The target is a molecular chaperone from unclassified Lachnospiraceae, or possibly one domain of it.

Target sequence: MEDIRTQQIEAVEVLKDYNERLVRSMKNIIPELEGDRKKDTDKFLDEIIKGINWEIGILNGTMELINEGEERVKKEEINGSILKLSKALEGKQDHEIATSLKETLPVFENFGKVAEEVLKLVK

Starting minibinder: SKIKLFFLIQNLKKMTKEEFESFLEIIKEAFKKTGGDEKELEKLIKKLEILFENGELNMLELIRFMMKVISRFELR

Backbone model:
């Protein structure tokens, strides 16, 4: 029987490794939405949204570990950022989506830092 | 985009149908991109669907299934 804590540690390792790719993709799509659209920009945006949901899902499953000892991720702050991005996506205006992604980017960059910090503490 | 964003839900371990379907699409797409075995994919999907319908699939269990898949999933 595998320990829940061990499962959470493995999931945070996944978060750390995936986060670099997601952040890079978020940085890369911004100029496309600001005017340099490619044939696959819509598909790329969908992939990024799925990746965002994946990281939120990991956080939902690992919040106990991530916030052990101190509050590293605040639910209300993250949900506020997600709501703003969600509204921009519903508006379907490229420039508005790009602006929201710029505001969201540091939030997701912080997830990578948090994952790294947590892993150092539990090893 | 038609994909809805998820929110953080404190202490909830049970997955919604929308979350499950979204993650299932990620698994399927990753198998397509990596050339994964379609028979293996079918077995995985059936197992996940059974666990979900029985209320036995939580986010940690799904993450564990996806760990092998996500390491191979590339964003453009």
């Amino acid at each position: 029987m595998e320990d829940i804590r061990t499962q959470q540690i493995e999931a945070v390792e996944v978060l750390k490794d995936y986060n670099e790719r997601l952040v890079r993709s978020m940085k890369n799509i911004i100029p496309e939405l600001e005017g340099d659209r490619k044939k696959d920009t819509d598909k790329f945006l969908d992939e990024i949204i799925k990746g965002i949901n994946w990281e939120i899902g990991i956080l939902n499953g690992t919040m106990e570990l991530i916030n052990e000892g101190e509050e590293r991720v605040k639910k209300e702050e993250i949900n506020g950022s997600i709501l703003k991005l969600s509204k921009a996506l519903e508006g379907k205006q490229d420039h508005e989506i790009a602006t929201s992604l710029k505001e969201t980017l540091p939030v997701f960059e912080n997830f990578g830092k948090v994952a790294e910090e947590v892993l150092k503490l539990v090893k | 985009s038609k994909i809805k964003l998820f929110f953080l839900i404190q202490n909830l371990k049970k997955m919604t149908k929308e979350e499950f379907e979204s993650f299932l699409e990620i698994i399927k797409e990753a198998f397509k991109k990596t050339g994964g075995d379609e028979k293996e994919l079918e077995k995985l999907i059936k197992k996940l669907e059974i666990l979900f319908e029985n209320g036995e699939l939580n986010m940690l269990e799904l993450i564990r299934f996806m760990m092998k898949v996500i390491s191979r999933f590339e964003l453009r």

Every structure and binding outcome here was predicted by computer, not measured.

## Candidate 1: Leu8Glu and Ile9Met

In the starting design, our first reference, the binder's N-terminal loop set Leu8 against target Ile56, Leu59 and Ile78, while Ile9 made a backbone hydrogen bond to target Asn60. For these substitutions, predicted binding was lower. No reliable pose emerged, but putting a charge in that greasy patch was probably costly.

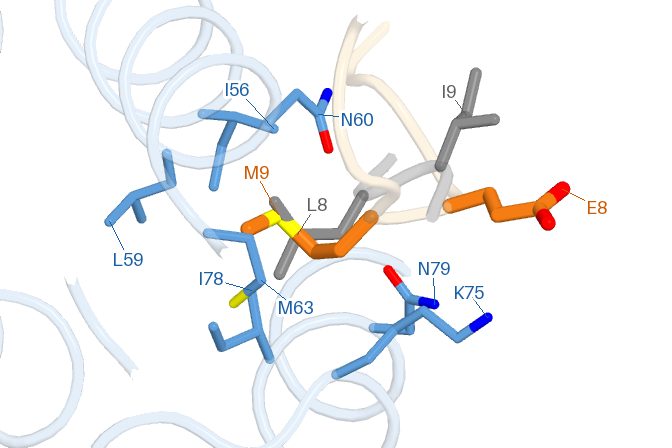
Leu8Glu and Ile9Met (old side chains gray, new orange) beside target Ile56, Leu59, Asn60 and Ile78 (blue). Each close-up shows one of several predicted models, with close polar atoms joined by dashes; the description keeps to bonds found in a majority of the models.

## Candidate 2: Phe6Tyr and Arg76Gln

Binder Phe6 rested on target Asn53 and Ile56, and the binder's last residue, Arg76, formed salt bridges with target Glu32 and Asp40. With both replaced, the binder was predicted to grip worse. Its placement was uncertain, though losing the positive charge is a plausible cause.

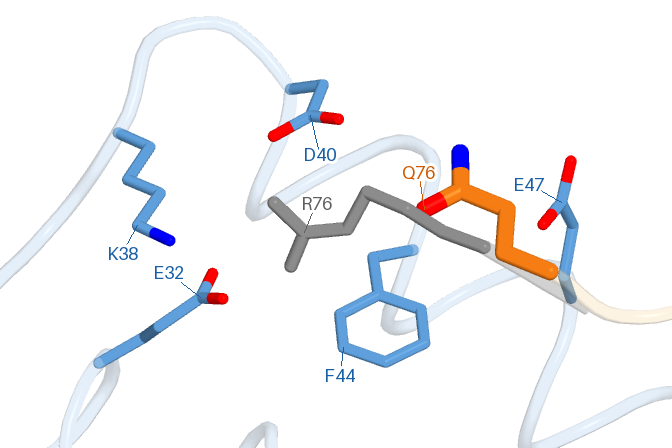
Arg76Gln near target Glu32, Asp40 and Phe44.

## Candidate 3: Glu61Pro and Leu75Ile

Glu61, in the binder's third helix, only grazed target Gln7. Leu75, in its tail, lay against target Arg21, Leu22, Ser25 and Glu47. For modelled binding, the pair was inconsequential, and the reference stayed. Binder Pro61 made no lasting contact, while Ile75 kept most of leucine's partners, suggesting that a similar hydrophobic side chain could serve.

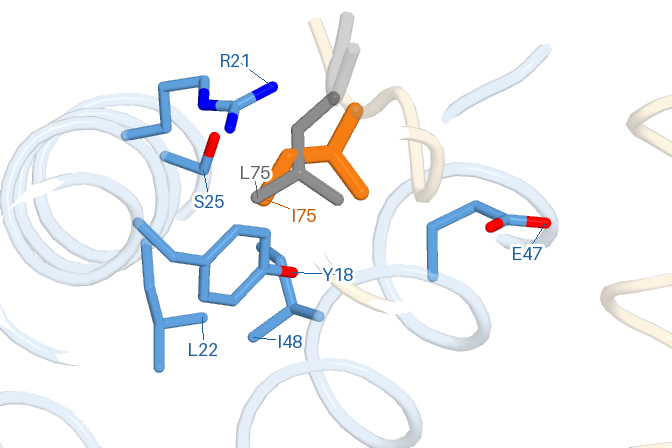
Leu75Ile among target Arg21, Leu22, Ser25 and Glu47.

## Candidate 4: Phe6Leu and Leu8Trp

Binder Phe6 and Leu8 both touched target Ile56, with Leu8 also reaching target Leu59 and Ile78. The variant showed reduced predicted binding and had no dependable pose. Tryptophan may have been too bulky for leucine's site, although the other substitution could have contributed.

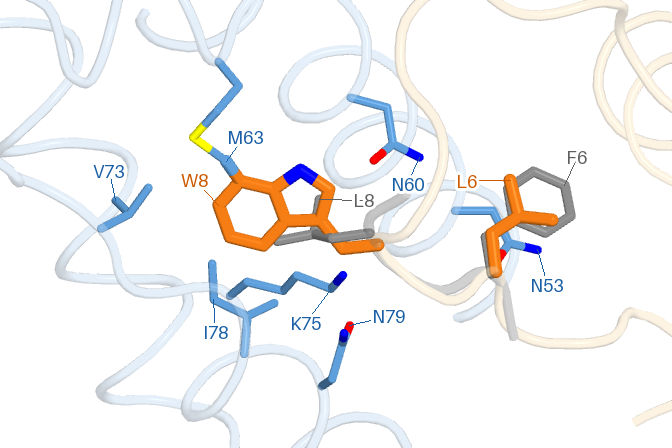
Phe6Leu and Leu8Trp with target Asn53, Asn60, Met63 and Ile78.

## Candidate 5: Arg64Asn and Arg76Trp

Both binder arginines formed salt bridges, Arg64 with target Glu2 and Arg76 with target Glu32 and Asp40. Introducing these substitutions brought a decline in computed binding. The new contacts could not be trusted, but neither replacement carries a charge to complement those acidic residues, which may explain the loss.

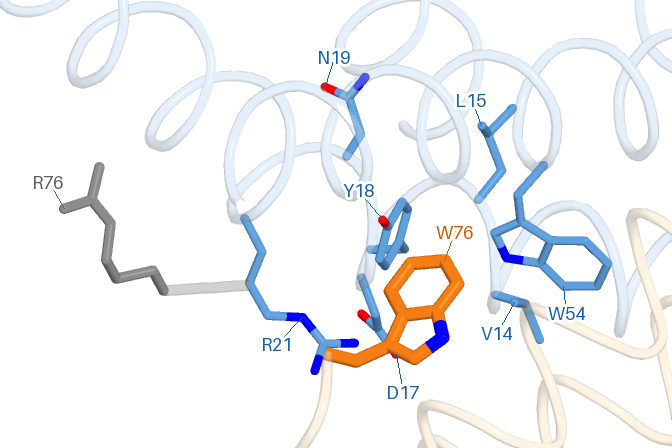
Arg76Trp, overlaid on the reference pose, with target Val14, Tyr18, Arg21 and Trp54.

## Candidate 6: Lys33Gln and Met67Ile

Binder Lys33, in a loop, paired with target Glu47, while Met67 in the third helix touched target Glu10 and Val14. The substitutions were predicted to stabilize the complex, and this candidate became the reference.

Binder Gln33 gave up the salt bridge, and Ile67 sat against target Glu10 and Ala11. Farther away, binder Ile9 and Gln10 gained backbone hydrogen bonds to target Lys75, while binder Leu60 and Ile63 lost some packing. Similar shifts brought no benefit in candidate 3, so the contacts do not readily explain the gain.

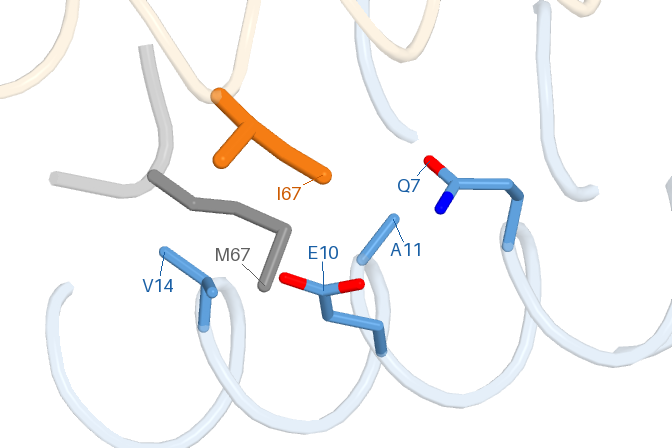
Met67Ile beside target Gln7, Glu10, Ala11 and Val14.

## Candidate 7: Ile70Val and Leu75Asn

Binder Ile70 leaned on target Tyr18 and Trp54, and binder Leu75 now touched target Tyr18 and Ile48 as well as its earlier partners. For this pair, expected binding was far lower, with no credible pose. Trimming one hydrophobic side chain and making the other polar probably weakened the packing around target Tyr18.

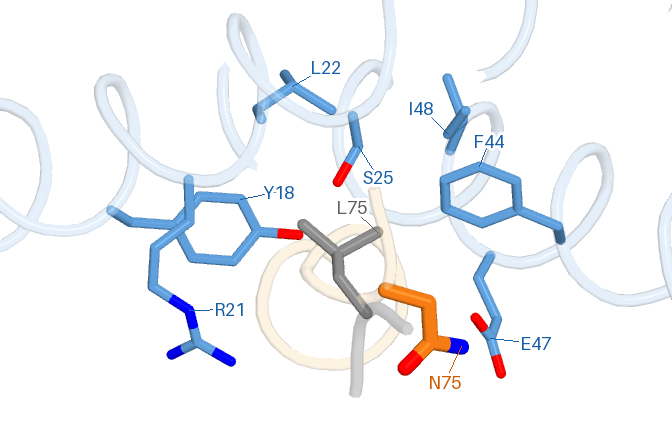
Leu75Asn, overlaid on the reference pose, with target Tyr18, Leu22 and Ile48.

## Candidate 8: Ile3Phe and Leu75Val

Near opposite ends of the binder, Ile3 contacted target Asp46 and Ile49, and Leu75 occupied the site around target Leu22 and Ile48. With these substitutions, the modelled grip was worse and the pose unresolved. Valine may have been too short for its site, but its effect was not isolated.

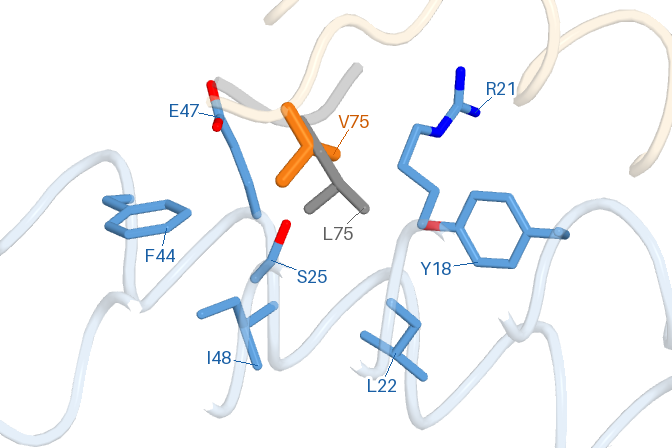
Leu75Val among target Tyr18, Arg21, Leu22 and Ile48.

## Candidate 9: Leu8Gln and Ala30Lys

Binder Leu8 nestled among target Ile56, Leu59, Met63 and Ile78, whereas Ala30, in the binder's first helix, had no consistent target partner. For predicted binding, the substitutions were very harmful. No convincing complex formed in the model. Polar glutamine likely suited the oily patch poorly, and the long lysine may have added crowding.

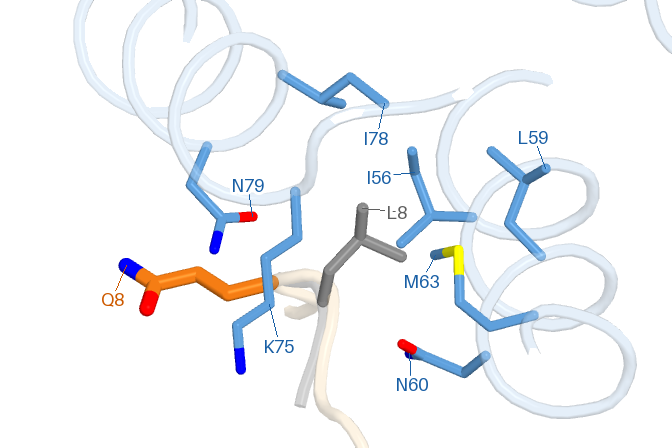
Leu8Gln facing target Ile56, Leu59, Met63 and Ile78.

## Candidate 10: Phe6Met and Arg76Gln

Binder Phe6 covered target Asn53, Ile56 and Gly57, while binder Arg76 still paired with target Glu32 and Asp40. This variant showed sharply reduced binding in the prediction and could not be placed reliably. As in candidate 2, removing the terminal arginine's charge was a possible cause.

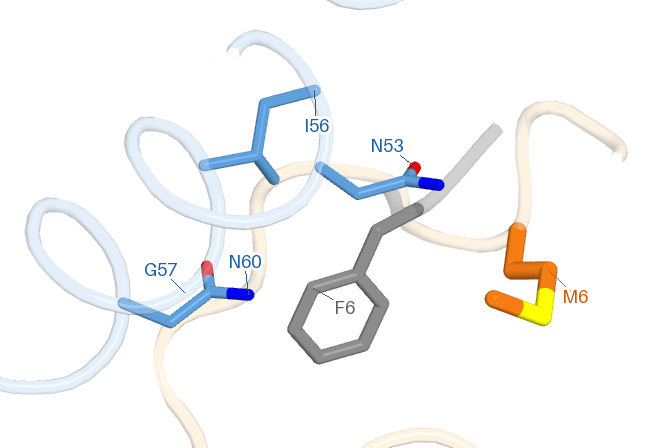
Phe6Met beside target Asn53, Ile56, Gly57 and Asn60.

## Candidate 11: Ile3Tyr and Phe6Met

In the binder's N-terminal loop, Ile3 touched target Asp46 and Ile49, and Phe6 lay over target Asn53, Ile56 and Gly57. Introducing this pair gave a large improvement in predicted binding, and a new reference.

Binder Tyr3 kept isoleucine's partners and also reached target Leu89. Binder Met6 retained the backbone hydrogen bond to target Asn53 and the packing against target Ile56 and Gly57. The ring's longer reach may have helped, though neither substitution was tested alone. Since candidate 10 also carried Phe6Met, its decline now pointed more toward Arg76Gln.

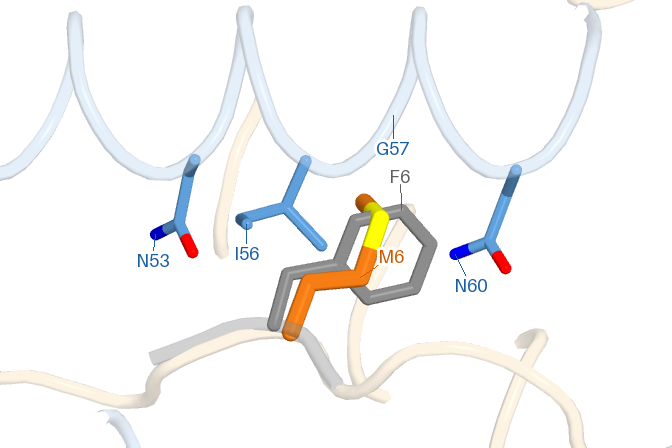
Phe6Met with target Asn53, Ile56, Gly57 and Asn60.

## Candidate 12: Tyr3Met and Leu8Glu

Binder Tyr3 spanned target Asp46, Ile49 and Leu89, and binder Leu8 remained beside target Ile56 and Ile78. For these substitutions, computed binding was much lower, leaving no trustworthy pose. Burying glutamate was again a likely penalty, perhaps compounded by losing the aromatic ring.

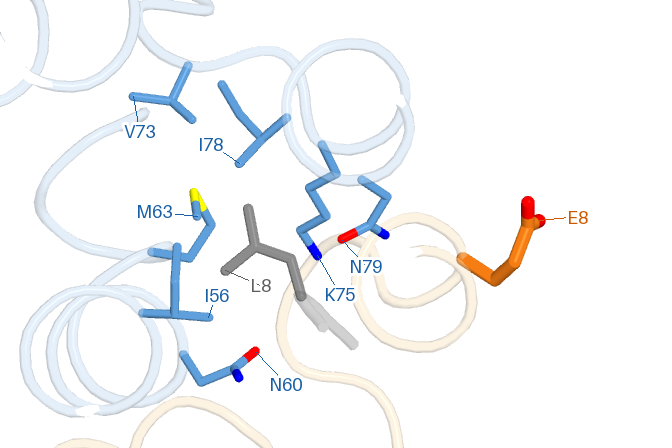
Leu8Glu, overlaid on the reference pose, with target Ile56, Met63 and Ile78.

## Candidate 13: Phe73Leu and Leu75Phe

In the binder's tail, Phe73 touched target Tyr18, Lys50 and Trp54, while Leu75 sat by target Leu22 and Ile48. With the two swapped, the binder was expected to grip about the same, so the reference stood. Binder Leu73 still met target Tyr18 and Trp54, and binder Phe75 added target Phe44 to the existing partners. That site apparently had room for a larger hydrophobic group.

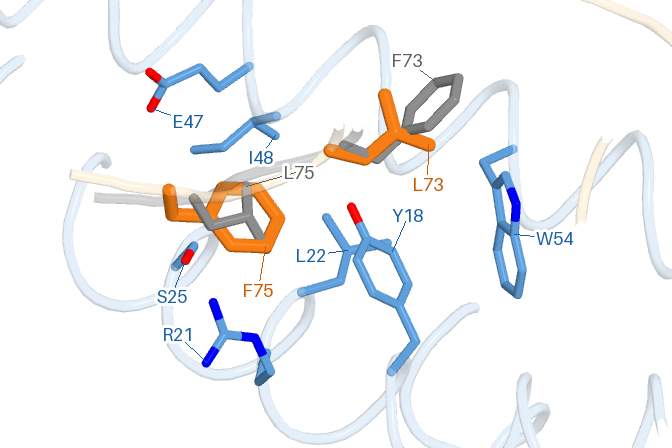
Phe73Leu and Leu75Phe near target Tyr18, Leu22, Ile48 and Trp54.

## Candidate 14: Met66Lys and Leu75Gly

Met66, in the binder's third helix, pressed against target Trp54, Gly57 and Ile58, and binder Leu75 against target Tyr18, Leu22 and Ile48. For modelled binding, the pair was severely harmful. The pose was uncertain, but both changes plausibly hurt: lysine brings charge to a nonpolar surface, and glycine has no side chain to pack.

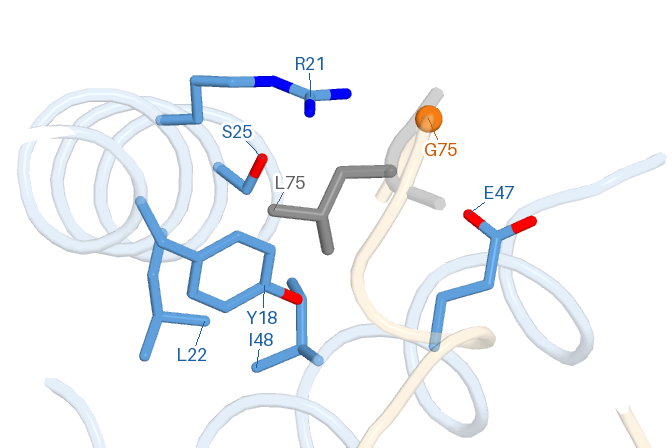
Leu75Gly, overlaid on the reference pose, with target Tyr18, Leu22 and Ile48.

## Candidate 15: Tyr3Phe and Ile63Val

Binder Tyr3 contacted target Asp46, Ile49 and Leu89, while binder Ile63 met target Gln7, Gln8, Ala11 and Gly61. The variant showed essentially unchanged predicted binding and was not kept. Binder Phe3 held on to target Ile49 and Leu89, and binder Val63 touched target Ile58 and Gly61. The ring at position 3 therefore seemed to matter more than its hydroxyl, which also made Leu75Val the likelier problem in candidate 8.

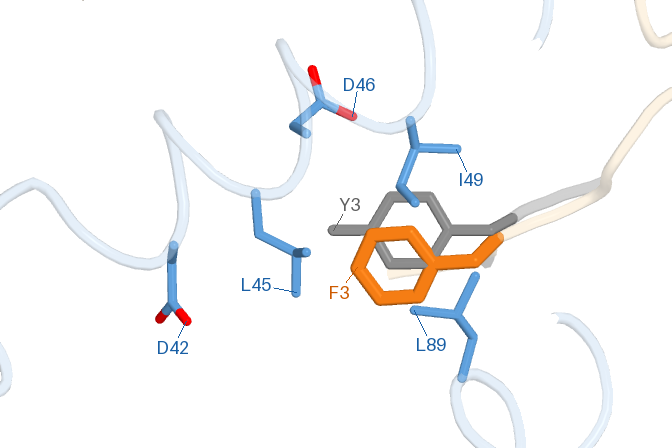
Tyr3Phe beside target Leu45, Asp46, Ile49 and Leu89.

## Candidate 16: Leu5Ile and Phe73Leu

Binder Leu5 lay along target Ile82, Leu85, Ser86 and Leu89, and binder Phe73 against target Tyr18, Lys50 and Trp54. The predicted outcome was a more stable complex, and both substitutions were kept.

Binder Ile5 retained its hydrophobic partners, and Leu73 touched target Lys50 and Trp54. Elsewhere, binder Phe31 gained contact with target Lys50 and binder Leu62 with target Gly57, while binder Leu75 lost target Leu22. Repacking across the interface may account for the gain. Phe73Leu had a different companion in candidate 13, so neither substitution can take sole credit.

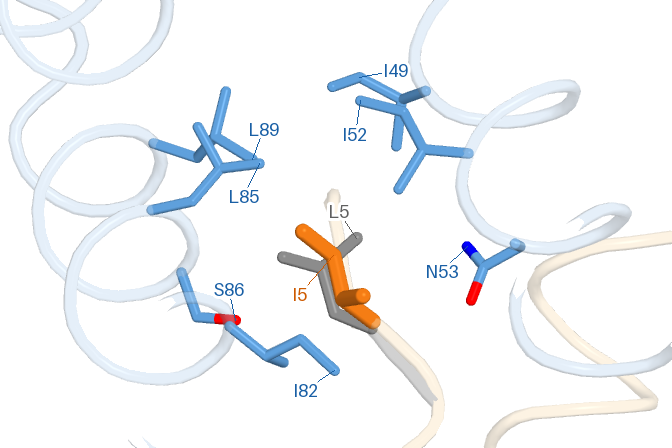
Leu5Ile among target Ile82, Leu85, Ser86 and Leu89.

## What the predictions favor

Candidate 16 was the best design overall, with far better predicted binding than the start and a confidently modelled interface. It carried Ile3Tyr, Leu5Ile, Phe6Met, Lys33Gln, Met67Ile and Phe73Leu.

Final sequence: SKYKIMFLIQNLKKMTKEEFESFLEIIKEAFKQTGGDEKELEKLIKKLEILFENGELNMLELIRFMIKVISRLELR

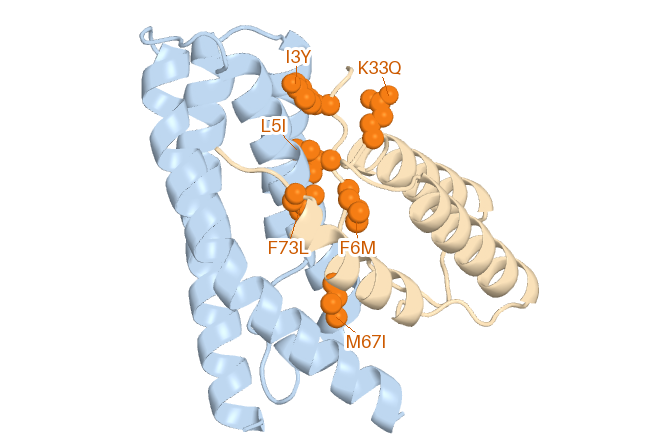
The final complex, with the target pale blue, the binder pale orange and side chains that differ from the start as orange spheres.

The predictions favor a binder that holds this target with both ends and its third helix, although paired substitutions make each position's role an inference. The binder's N-terminal loop supplies backbone hydrogen bonds to target Asn53, Asn60, Lys75 and Asn79. Its favored side chains are an aromatic ring at position 3, isoleucine at 5, methionine at 6 and leucine at 8, all facing largely hydrophobic surfaces.

In the helix, nonpolar binder Met66, Ile67 and Ile70 cover the region around target Ala11, Tyr18 and Trp54. In the tail, the predictions favor a hydrophobic residue at 73, leucine, isoleucine or phenylalanine at 75, and arginine at 76 to meet target Glu32 and Asp40.

They argue against a polar, charged or very bulky residue at binder position 8, a small or polar one at 75, and loss of the positive charge at 76. On thinner evidence, they also disfavor a charge at 66.